Target, the uncharacterized protein aq_142 from Aquifex aeolicus: MRNKVLIVLAVIAGALILKSCGEPYSGAKETVGEFMEEIAEGEGRDAIKYLYPAYRDELAKNFKLPVQFTEMKPSEVLACVLSTMGRNIDEVEIKKAIAVNPNTANVVVKVEDKEGIEKFFSFTVVKEGDKWYIAKIEKYIPQVGR

Starting antibody Fv: VH: QVQLQESGPGLVKPSETLSLTCTVSGFSIRFYSWHWVRQAPGKGLEWLGVITRKGRTIYNTPFTSRLTISVDTSKNQFSLKLSSVTAADTAVYYCARQEGNYFNHWGQGTLVTVSS VL: EIVLTQSPDFQSVTPKEKVTITCRASQSVSTDLHWYQQKPDQSPKLLIKHAKVLHSGIPSRFSGSGSGTDFTLTINSLEAEDAATYYCQQLYKYPATFGQGTKLEIK

A model of the two together, with the target as the first chain:
């Protein structure tokens, strides 16, 4: 009898703890949402602040601009590219966050452009201290019924 | 799933302040720009204003002296205050979420009547 | 301020017929012209975005066209459920504006 009462109290306490926590990975979803909105608004300089530093540097290396921009810092190049790419973004919808571990989540986003074309992306988002950073962006192919 | 719901008093006396709250569920309010639109009985849609994702407010010209839009991120809500109301402010009030340059999510609307 | 003028204000139509509603902007809005349907006692519902892009879940009998200042909403085979008021909208420039509305009724 005493053990059944303790089990019931533990289940209730566990449920209350889960209820009192904020939404899981809300910080990761916020980081991705802010990044995508900065891009869609042409604010590439604000958008790059959400990228994990090593990933920011990786992305910056992958872009070339016309010769008149050759004296720009890699981060300025990236900000310019992101601002330009974002001009065609129309809708951004965060679909879900998939737990990897307490400090890492995959955030799935649907992006619709001004021509109505939908694309999905998976963002790997990592927590360092109190902040979440985008560590990778990959194309995502949704599976039917999942 | 994003849902918006307007709430507030349905009856407001002339010269007082109309105050409405839009509660957003299914998504964080921080990621979008949020609008108020109204519709007087039998009339068309009238845009009132916006609070942008970064907290900037922009009001339609007739309302710049009377309208305040604010956001409470901790409650996932944004609000409308319209001061010095008259019978002309009687309308159904809608909150709406902006995507691109259009509104694809609307609250169901709440009728506010301004009467003695 | 960009004024949107719709035509006609009202139209009574027979089911299965083609319906055309126009929206004229007082200055260019490029393709940033959007269409809504509103049934009595309901919120507006997005139909067409960016002049011609059908919103998800909207029947293919709805279509849109135009750019600049002149825009058209077309219903290619009217259904009874299409009886509603239709609005065009822009937010190309603040303030956002709506057309005055076009009411469709079924004969």
């Amino acid at each position: 009898m005493r053990n059944k009462v303790l089990i019931v109290l533990a289940v209730i306490a566990g449920a209350l703890i889960l209820k009192s926590c904020g939404e899981p990975y809300s910080g990761a979803k916020e980081t991705v949402g802010e990044f995508m909105e900065e891009i869609a608004e042409g604010e590439g300089r604000d958008a790059i602040k959400y990228l994990y530093p090593a990933y920011r540097d990786e992305l910056a290396k992958n872009f070339k601009l016309p010769v008149q921009f050759t004296e720009m810092k890699p981060s300025e190049v990236l900000a310019c590219v992101l601002s330009t790419m974002g001009r065609n973004i129309d809708e951004v919808e965060i679909k879900k966050a998939i737990a990897v571990n307490p400090n890492t989540a995959n955030v799935v986003v649907k992006v619709e452009d001004k021509e109505g074309i939908e694309k999905f992306f998976s963002f790997t988002v990592v927590k360092e201290g109190d902040k979440w950073y985008i560590a990778k962006i990959e194309k995502y192919i949704p599976q039917v019924g999942r | 799933q994003v849902q918006l719901q307007e709430s507030g008093p349905g009856l407001v006396k002339p010269s007082e302040t109309l105050s409405l709250t839009c509660t957003v569920s299914g998504f964080s309010i921080r990621f979008y720009s949020w609008h108020w639109v109204r519709q007087a009985p039998g009339k068309g849609l009238e845009w009132l204003g916006v609070i942008t994702r970064k907290g900037r407010t922009i009001y339609n010209t007739p309302f710049t002296s009377r309208l305040t839009i604010s956001v409470d991120t901790s409650k996932n809500q944004f609000s409308l205050k319209l001061s010095s109301v008259t019978a002309a402010d009687t309308a159904v009030y809608y909150c709406a979420r902006q995507e691109g340059n259009y509104f694809n999510h609307w609250g169901q609307g709440t009728l506010v009547t301004v009467s003695s | 301020e960009i004024v949107l003028t719709q035509s006609p204000d009202f139209q009574s139509v027979t089911p299965k017929e083609k319906v055309t509603i126009t929206c004229r902007a007082s200055q260019s809005v490029s393709t940033d012209l959007h269409w809504y349907q509103q049934k009595p006692d309901q919120s507006p519902k997005l139909l067409i975005k960016h002049a011609k892009v059908l919103h998800s879940g909207i029947p293919s009998r709805f279509s849109g066209s135009g750019s600049g200042t002149d825009f058209t909403l077309t219903i290619n085979s009217l259904e009874a459920e299409d009886a509603a008021t239709y609005y065009c909208q822009q937010l190309y420039k603040y303030p956002a504006t709506f057309g005055q509305g076009t009411k469709l009724e079924i004969k």

All structures, and all effects on binding, were computed rather than measured.

## Step 1: light H50W

H50W replaced light His50 (numbered sequentially along each chain), a CDR-L2 residue that hydrogen-bonded to target Asp90 and lay against it and Lys114. Computed binding fell sharply, and the starting antibody remained the working design. The variant could not be placed reliably, perhaps because the larger indole did not fit beside Asp90.

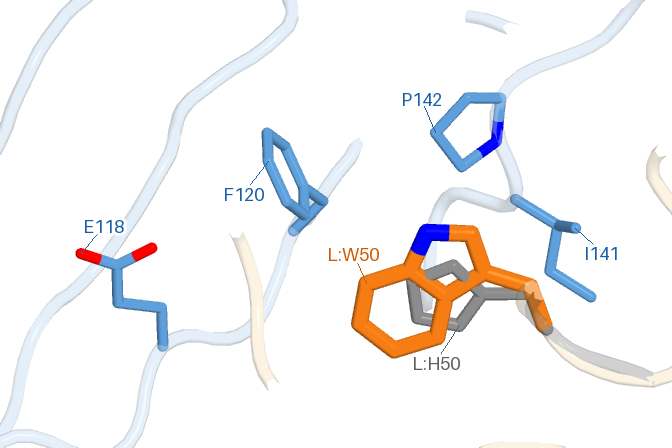
Light H50W near target Glu118, Phe120, Ile141 and Pro142, with the previous binder superimposed on the new pose (old side chain gray, new orange, target blue). Dashes in these pictures mark polar contacts in a single prediction; the discussion ignores those that don't recur across predictions.

## Step 2: heavy G100R

Before G100R, heavy Gly100 in CDR-H3 formed a backbone-to-backbone hydrogen bond with target Asp90. The substitution was favored by the calculation and entered the working design. Arg100 still bonded to that backbone and added salt bridges to target Glu37 and Glu41. Pairing with these helical carboxylates probably outweighed losses elsewhere, including the bond from heavy Tyr32 to the target Val92 backbone.

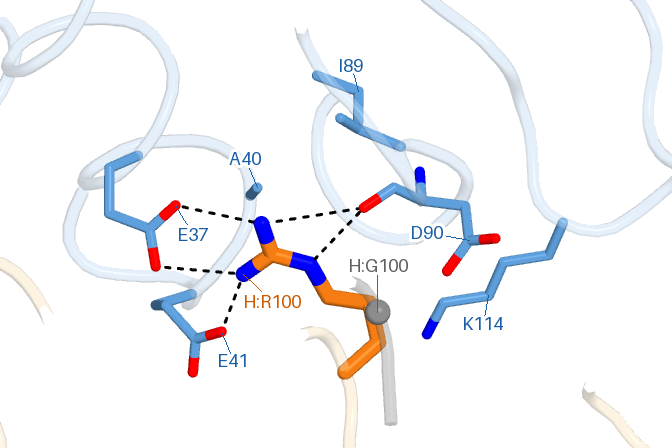
Heavy G100R with target Glu37, Glu41 and Asp90.

## Step 3: heavy R100K

R100K kept the positive charge of heavy Arg100, which engaged target Glu37, Glu41 and the Asp90 backbone. Predicted affinity was much lower, so arginine stayed. No dependable binding geometry emerged. Charge alone was apparently insufficient: an amine cannot spread hydrogen bonds as widely as a guanidinium group.

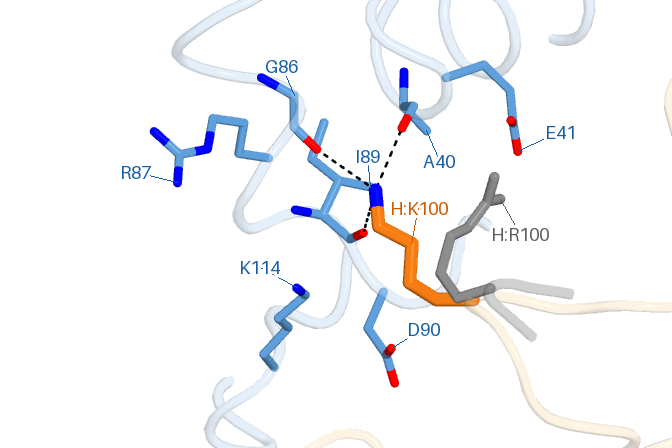
Heavy R100K with target Glu41, Ile89 and Asp90.

## Step 4: heavy F27N/R100V

F27N/R100V altered heavy Phe27 in CDR-H1, which rested on target Gly33, and heavy Arg100, the partner of target Glu37 and Glu41. The pair was strongly disfavored by the calculation and was dropped. The modelled complex was uncertain, and lost aromatic packing, lost salt bridges or both could have been responsible.

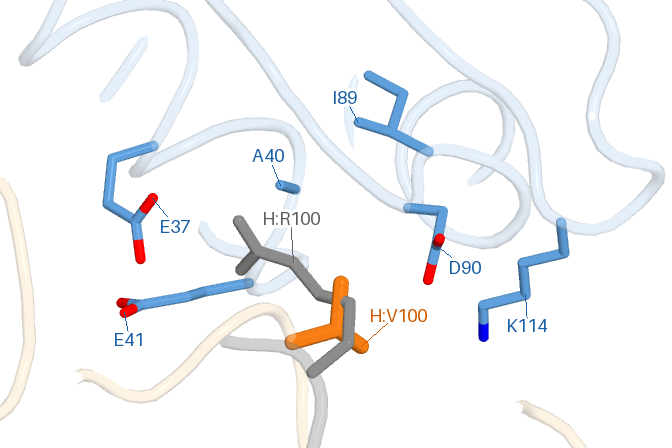
Heavy R100V with target Glu37, Glu41 and Asp90.

## Step 5: heavy F31Y/Y102E

Heavy Phe31 in CDR-H1 touched target Glu34, while heavy Tyr102 in CDR-H3 hydrogen-bonded to target Asp90 and Glu91. With F31Y/Y102E, the antibody was predicted to bind far worse, and neither substitution was kept. Its placement was unreliable. Repulsion between the new glutamate and the target's carboxylates was a plausible cause, although this step did not isolate it.

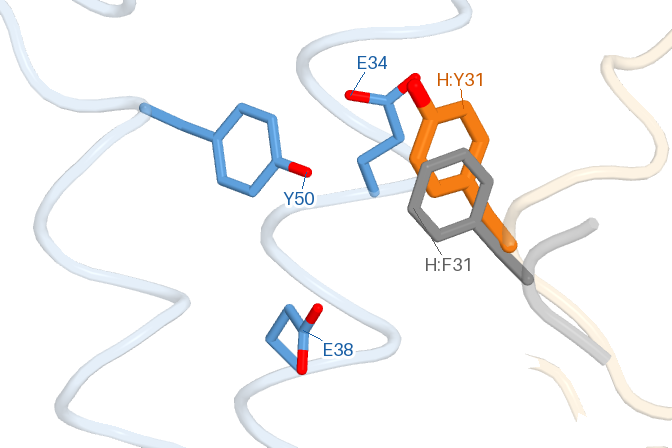
Heavy F31Y with target Glu34, Glu38 and Tyr50.

## Step 6: heavy R53K/R100V

R53K/R100V replaced heavy Arg53 in CDR-H2, which paired with target Glu38 and leaned on Glu41, and heavy Arg100, which bridged target Glu37 and Glu41. The predicted effect was strongly negative, and both arginines were retained. No trustworthy complex was obtained. Losing Arg100 may have sufficed, as in step 3, leaving the effect of R53K unknown.

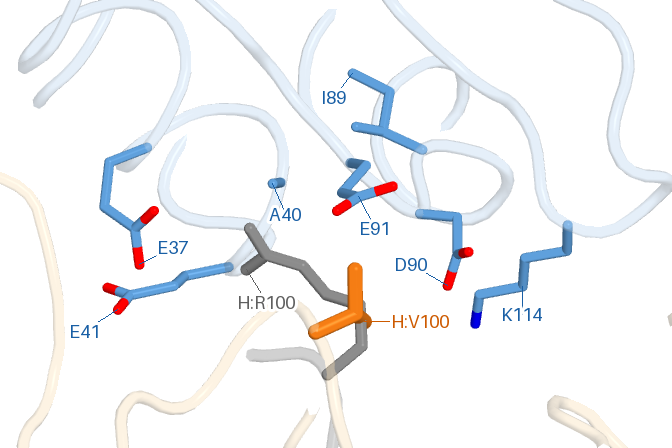
Heavy R100V with target Glu37, Glu41, Asp90 and Glu91.

## Step 7: heavy F31L

F31L put an aliphatic side chain where heavy Phe31 met target Glu34. Computed binding was essentially unchanged, and the working design kept phenylalanine. Leu31 packed against the same glutamate, suggesting that this contact needed no aromatic ring.

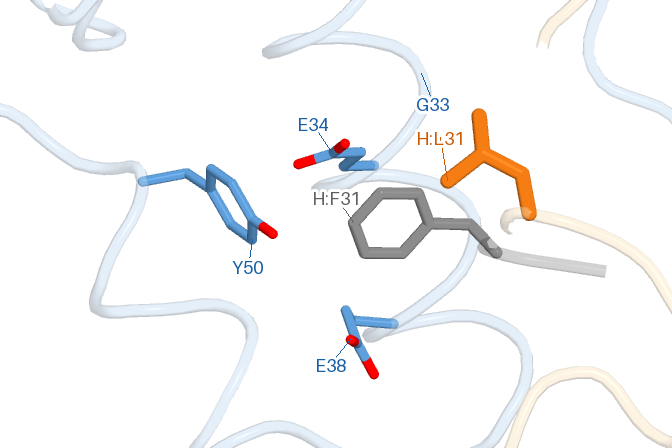
Heavy F31L with target Gly33, Glu34 and Glu38.

## Step 8: light K49H

K49H changed light Lys49, a framework residue salt-bridged to target Asp90, Glu91 and Glu112. Predicted affinity dropped steeply, so lysine stayed. The variant's position on the target was uncertain. Histidine, shorter and mostly neutral, probably could not satisfy this acidic cluster.

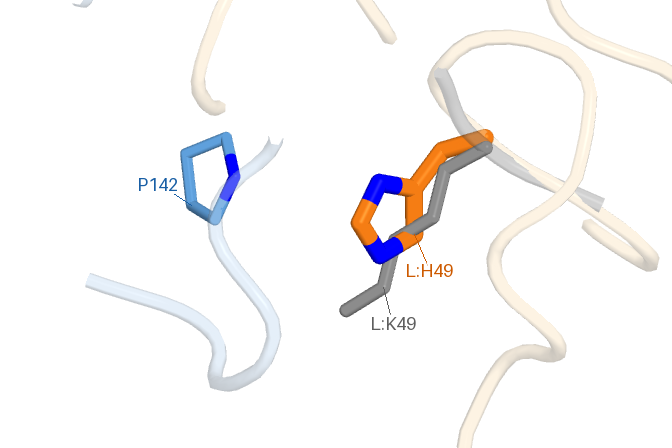
Light K49H near target Pro142, with the previous binder superimposed on the new pose.

## Step 9: heavy N104Q

N104Q lengthened heavy Asn104 in CDR-H3, which hydrogen-bonded to target Glu91. The predicted effect was neutral, and the substitution was not adopted. Gln104 only grazed Glu91, while heavy Arg30 gained a salt bridge to target Glu30. The original bond may have been minor, or its loss offset.

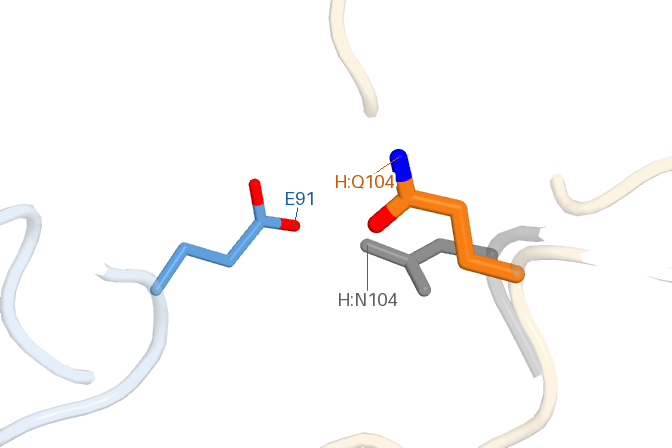
Heavy N104Q with target Glu91.

## Step 10: heavy E99D

E99D shortened heavy Glu99 in CDR-H3, which lay against target Glu91 and near the like charge of Glu37. Predicted affinity held about level, and glutamate remained. Asp99 made no persistent target contact, so reduced repulsion may have balanced lost packing.

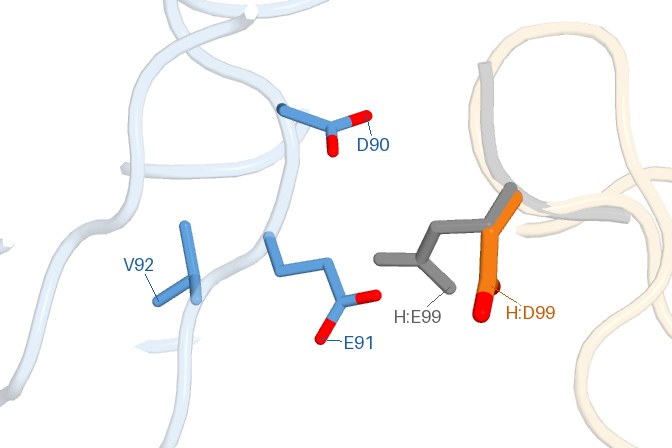
Heavy E99D with target Asp90, Glu91 and Val92.

## Step 11: heavy F31Y

F31Y, this time alone, added a hydroxyl to heavy Phe31 beside target Glu34. The variant was predicted to bind about equally well and was not carried forward. Tyr31 preserved the packing on Glu34. This tolerance pointed to Y102E as the likely source of the decline in step 5.

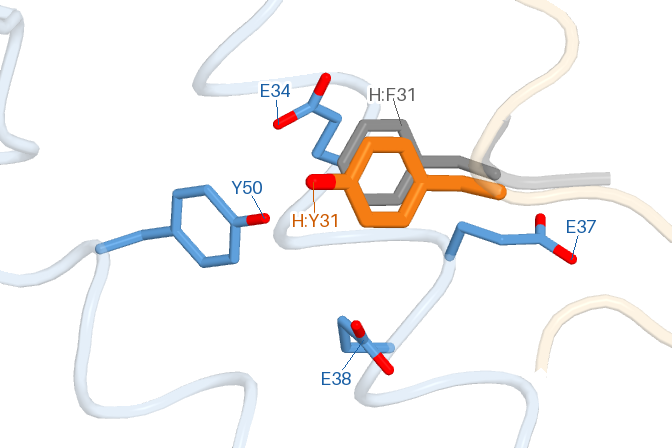
Heavy F31Y with target Glu34, Glu37 and Glu38.

## Step 12: heavy F31K/light H55R

Heavy F31K/light H55R placed basic side chains at heavy Phe31, which contacted target Glu34, and light His55 in CDR-L2, which hydrogen-bonded to target Glu91. Computed binding went up, and both joined the working design. Lys31 kept the Glu34 packing and formed a salt bridge with target Glu38, whereas Arg55 found no steady partner. Heavy Lys54 also gained a bridge to target Glu43. Added positive charge likely suited the acidic surface, but neither substitution could be credited separately.

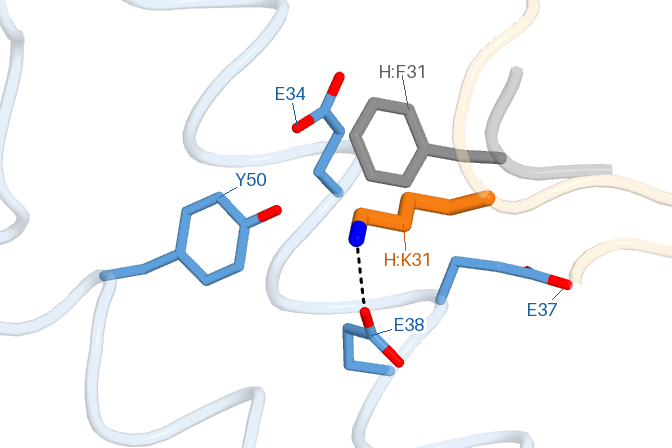
Heavy F31K with target Glu34, Glu37 and Glu38.

## Step 13: heavy Y102K

Y102K replaced heavy Tyr102, which packed against and hydrogen-bonded to target Asp90 and Glu91. Predicted affinity was higher, and this variant became the working design. Lys102 formed a salt bridge with Asp90 and still touched Glu91, which now paired with light Arg55. These acids seemed to prefer a cation to a neutral donor, consistent with the suspected penalty for glutamate here.

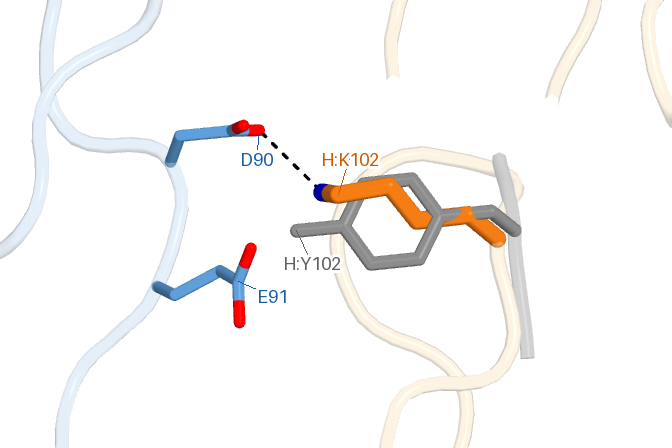
Heavy Y102K with target Asp90 and Glu91.

## Step 14: heavy R100Y

R100Y introduced an aromatic ring where heavy Arg100 held target Glu37, Glu41 and the Asp90 backbone. The calculation heavily disfavored it, and arginine was kept. No credible arrangement of the complex resulted. Since glycine had been tolerated, a side chain here possibly justified its bulk only by making arginine's polar contacts.

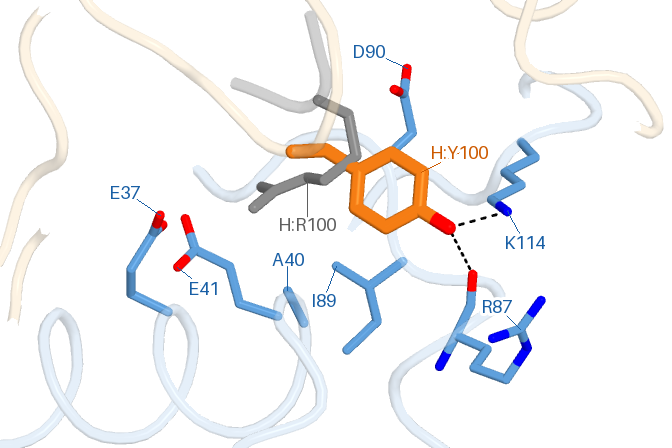
Heavy R100Y with target Glu37, Glu41 and Asp90.

## Step 15: heavy E99Y/light S56K

Heavy Glu99 hydrogen-bonded to the target Val92 backbone, close to the like charges of Glu37 and Glu91, and light Ser56 in CDR-L2 bonded to target Glu118. With heavy E99Y/light S56K, computed binding went down, and the pair was discarded. Tyr99 kept the backbone bond and added one to Glu37, while Lys56 paired with Glu118 but approached target Lys110. Heavy Phe27 lost its packing on target Gly33 and Ile94. That loss or repulsion between the lysines may have outweighed several new salt bridges, but the contacts gave no clear explanation.

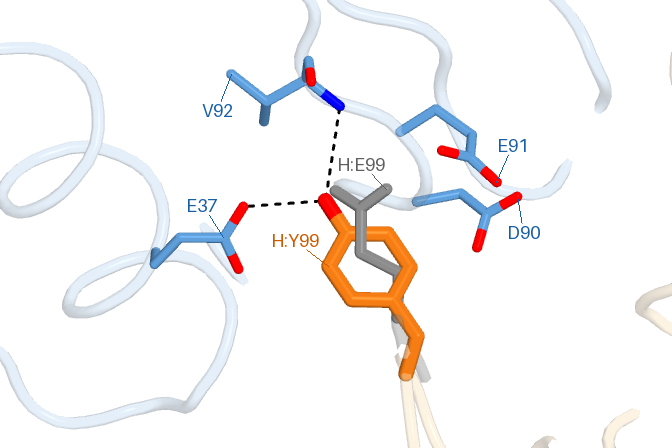
Heavy E99Y with target Glu37, Glu91 and Val92.

## Final design and target preferences

The best design was that of step 13, carrying heavy F31K/G100R/Y102K and light H55R. It was predicted to bind far better than the start, with moderate confidence in the modelled interface.

Final sequence: VH: QVQLQESGPGLVKPSETLSLTCTVSGFSIRKYSWHWVRQAPGKGLEWLGVITRKGRTIYNTPFTSRLTISVDTSKNQFSLKLSSVTAADTAVYYCARQERNKFNHWGQGTLVTVSS VL: EIVLTQSPDFQSVTPKEKVTITCRASQSVSTDLHWYQQKPDQSPKLLIKHAKVLRSGIPSRFSGSGSGTDFTLTINSLEAEDAATYYCQQLYKYPATFGQGTKLEIK

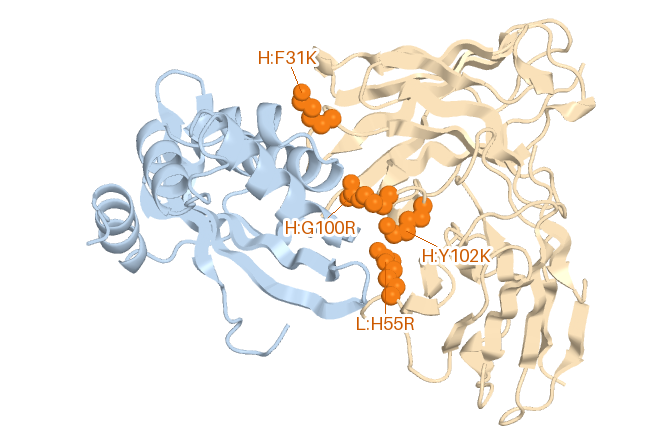
The whole final complex, with the target pale blue, the binder pale orange and side chains differing from the start as orange spheres.

Overall, the predictions favored basic side chains facing two acidic regions. At the target's helical Glu34, Glu37, Glu38 and Glu41, they favored arginine specifically at heavy 100, supported by heavy Arg30, Lys31 and Arg53. Heavy 31 was permissive, and its lysine was favored in combination with light Arg55. At the target's strand residues Asp90, Glu91 and Glu112, they favored lysines at light 49 and heavy 102, with histidine at light 50 bonding to Asp90. Conservative substitutions at heavy 99 and 104 made little computed difference.

The predictions argued against replacing heavy Arg100, even with lysine, removing the charge at light 49, adding bulk at light 50 and, probably, placing an acid at heavy 102. Extra positive charge was not always favored, and appeared most useful where it reached a carboxylate without crowding a like charge.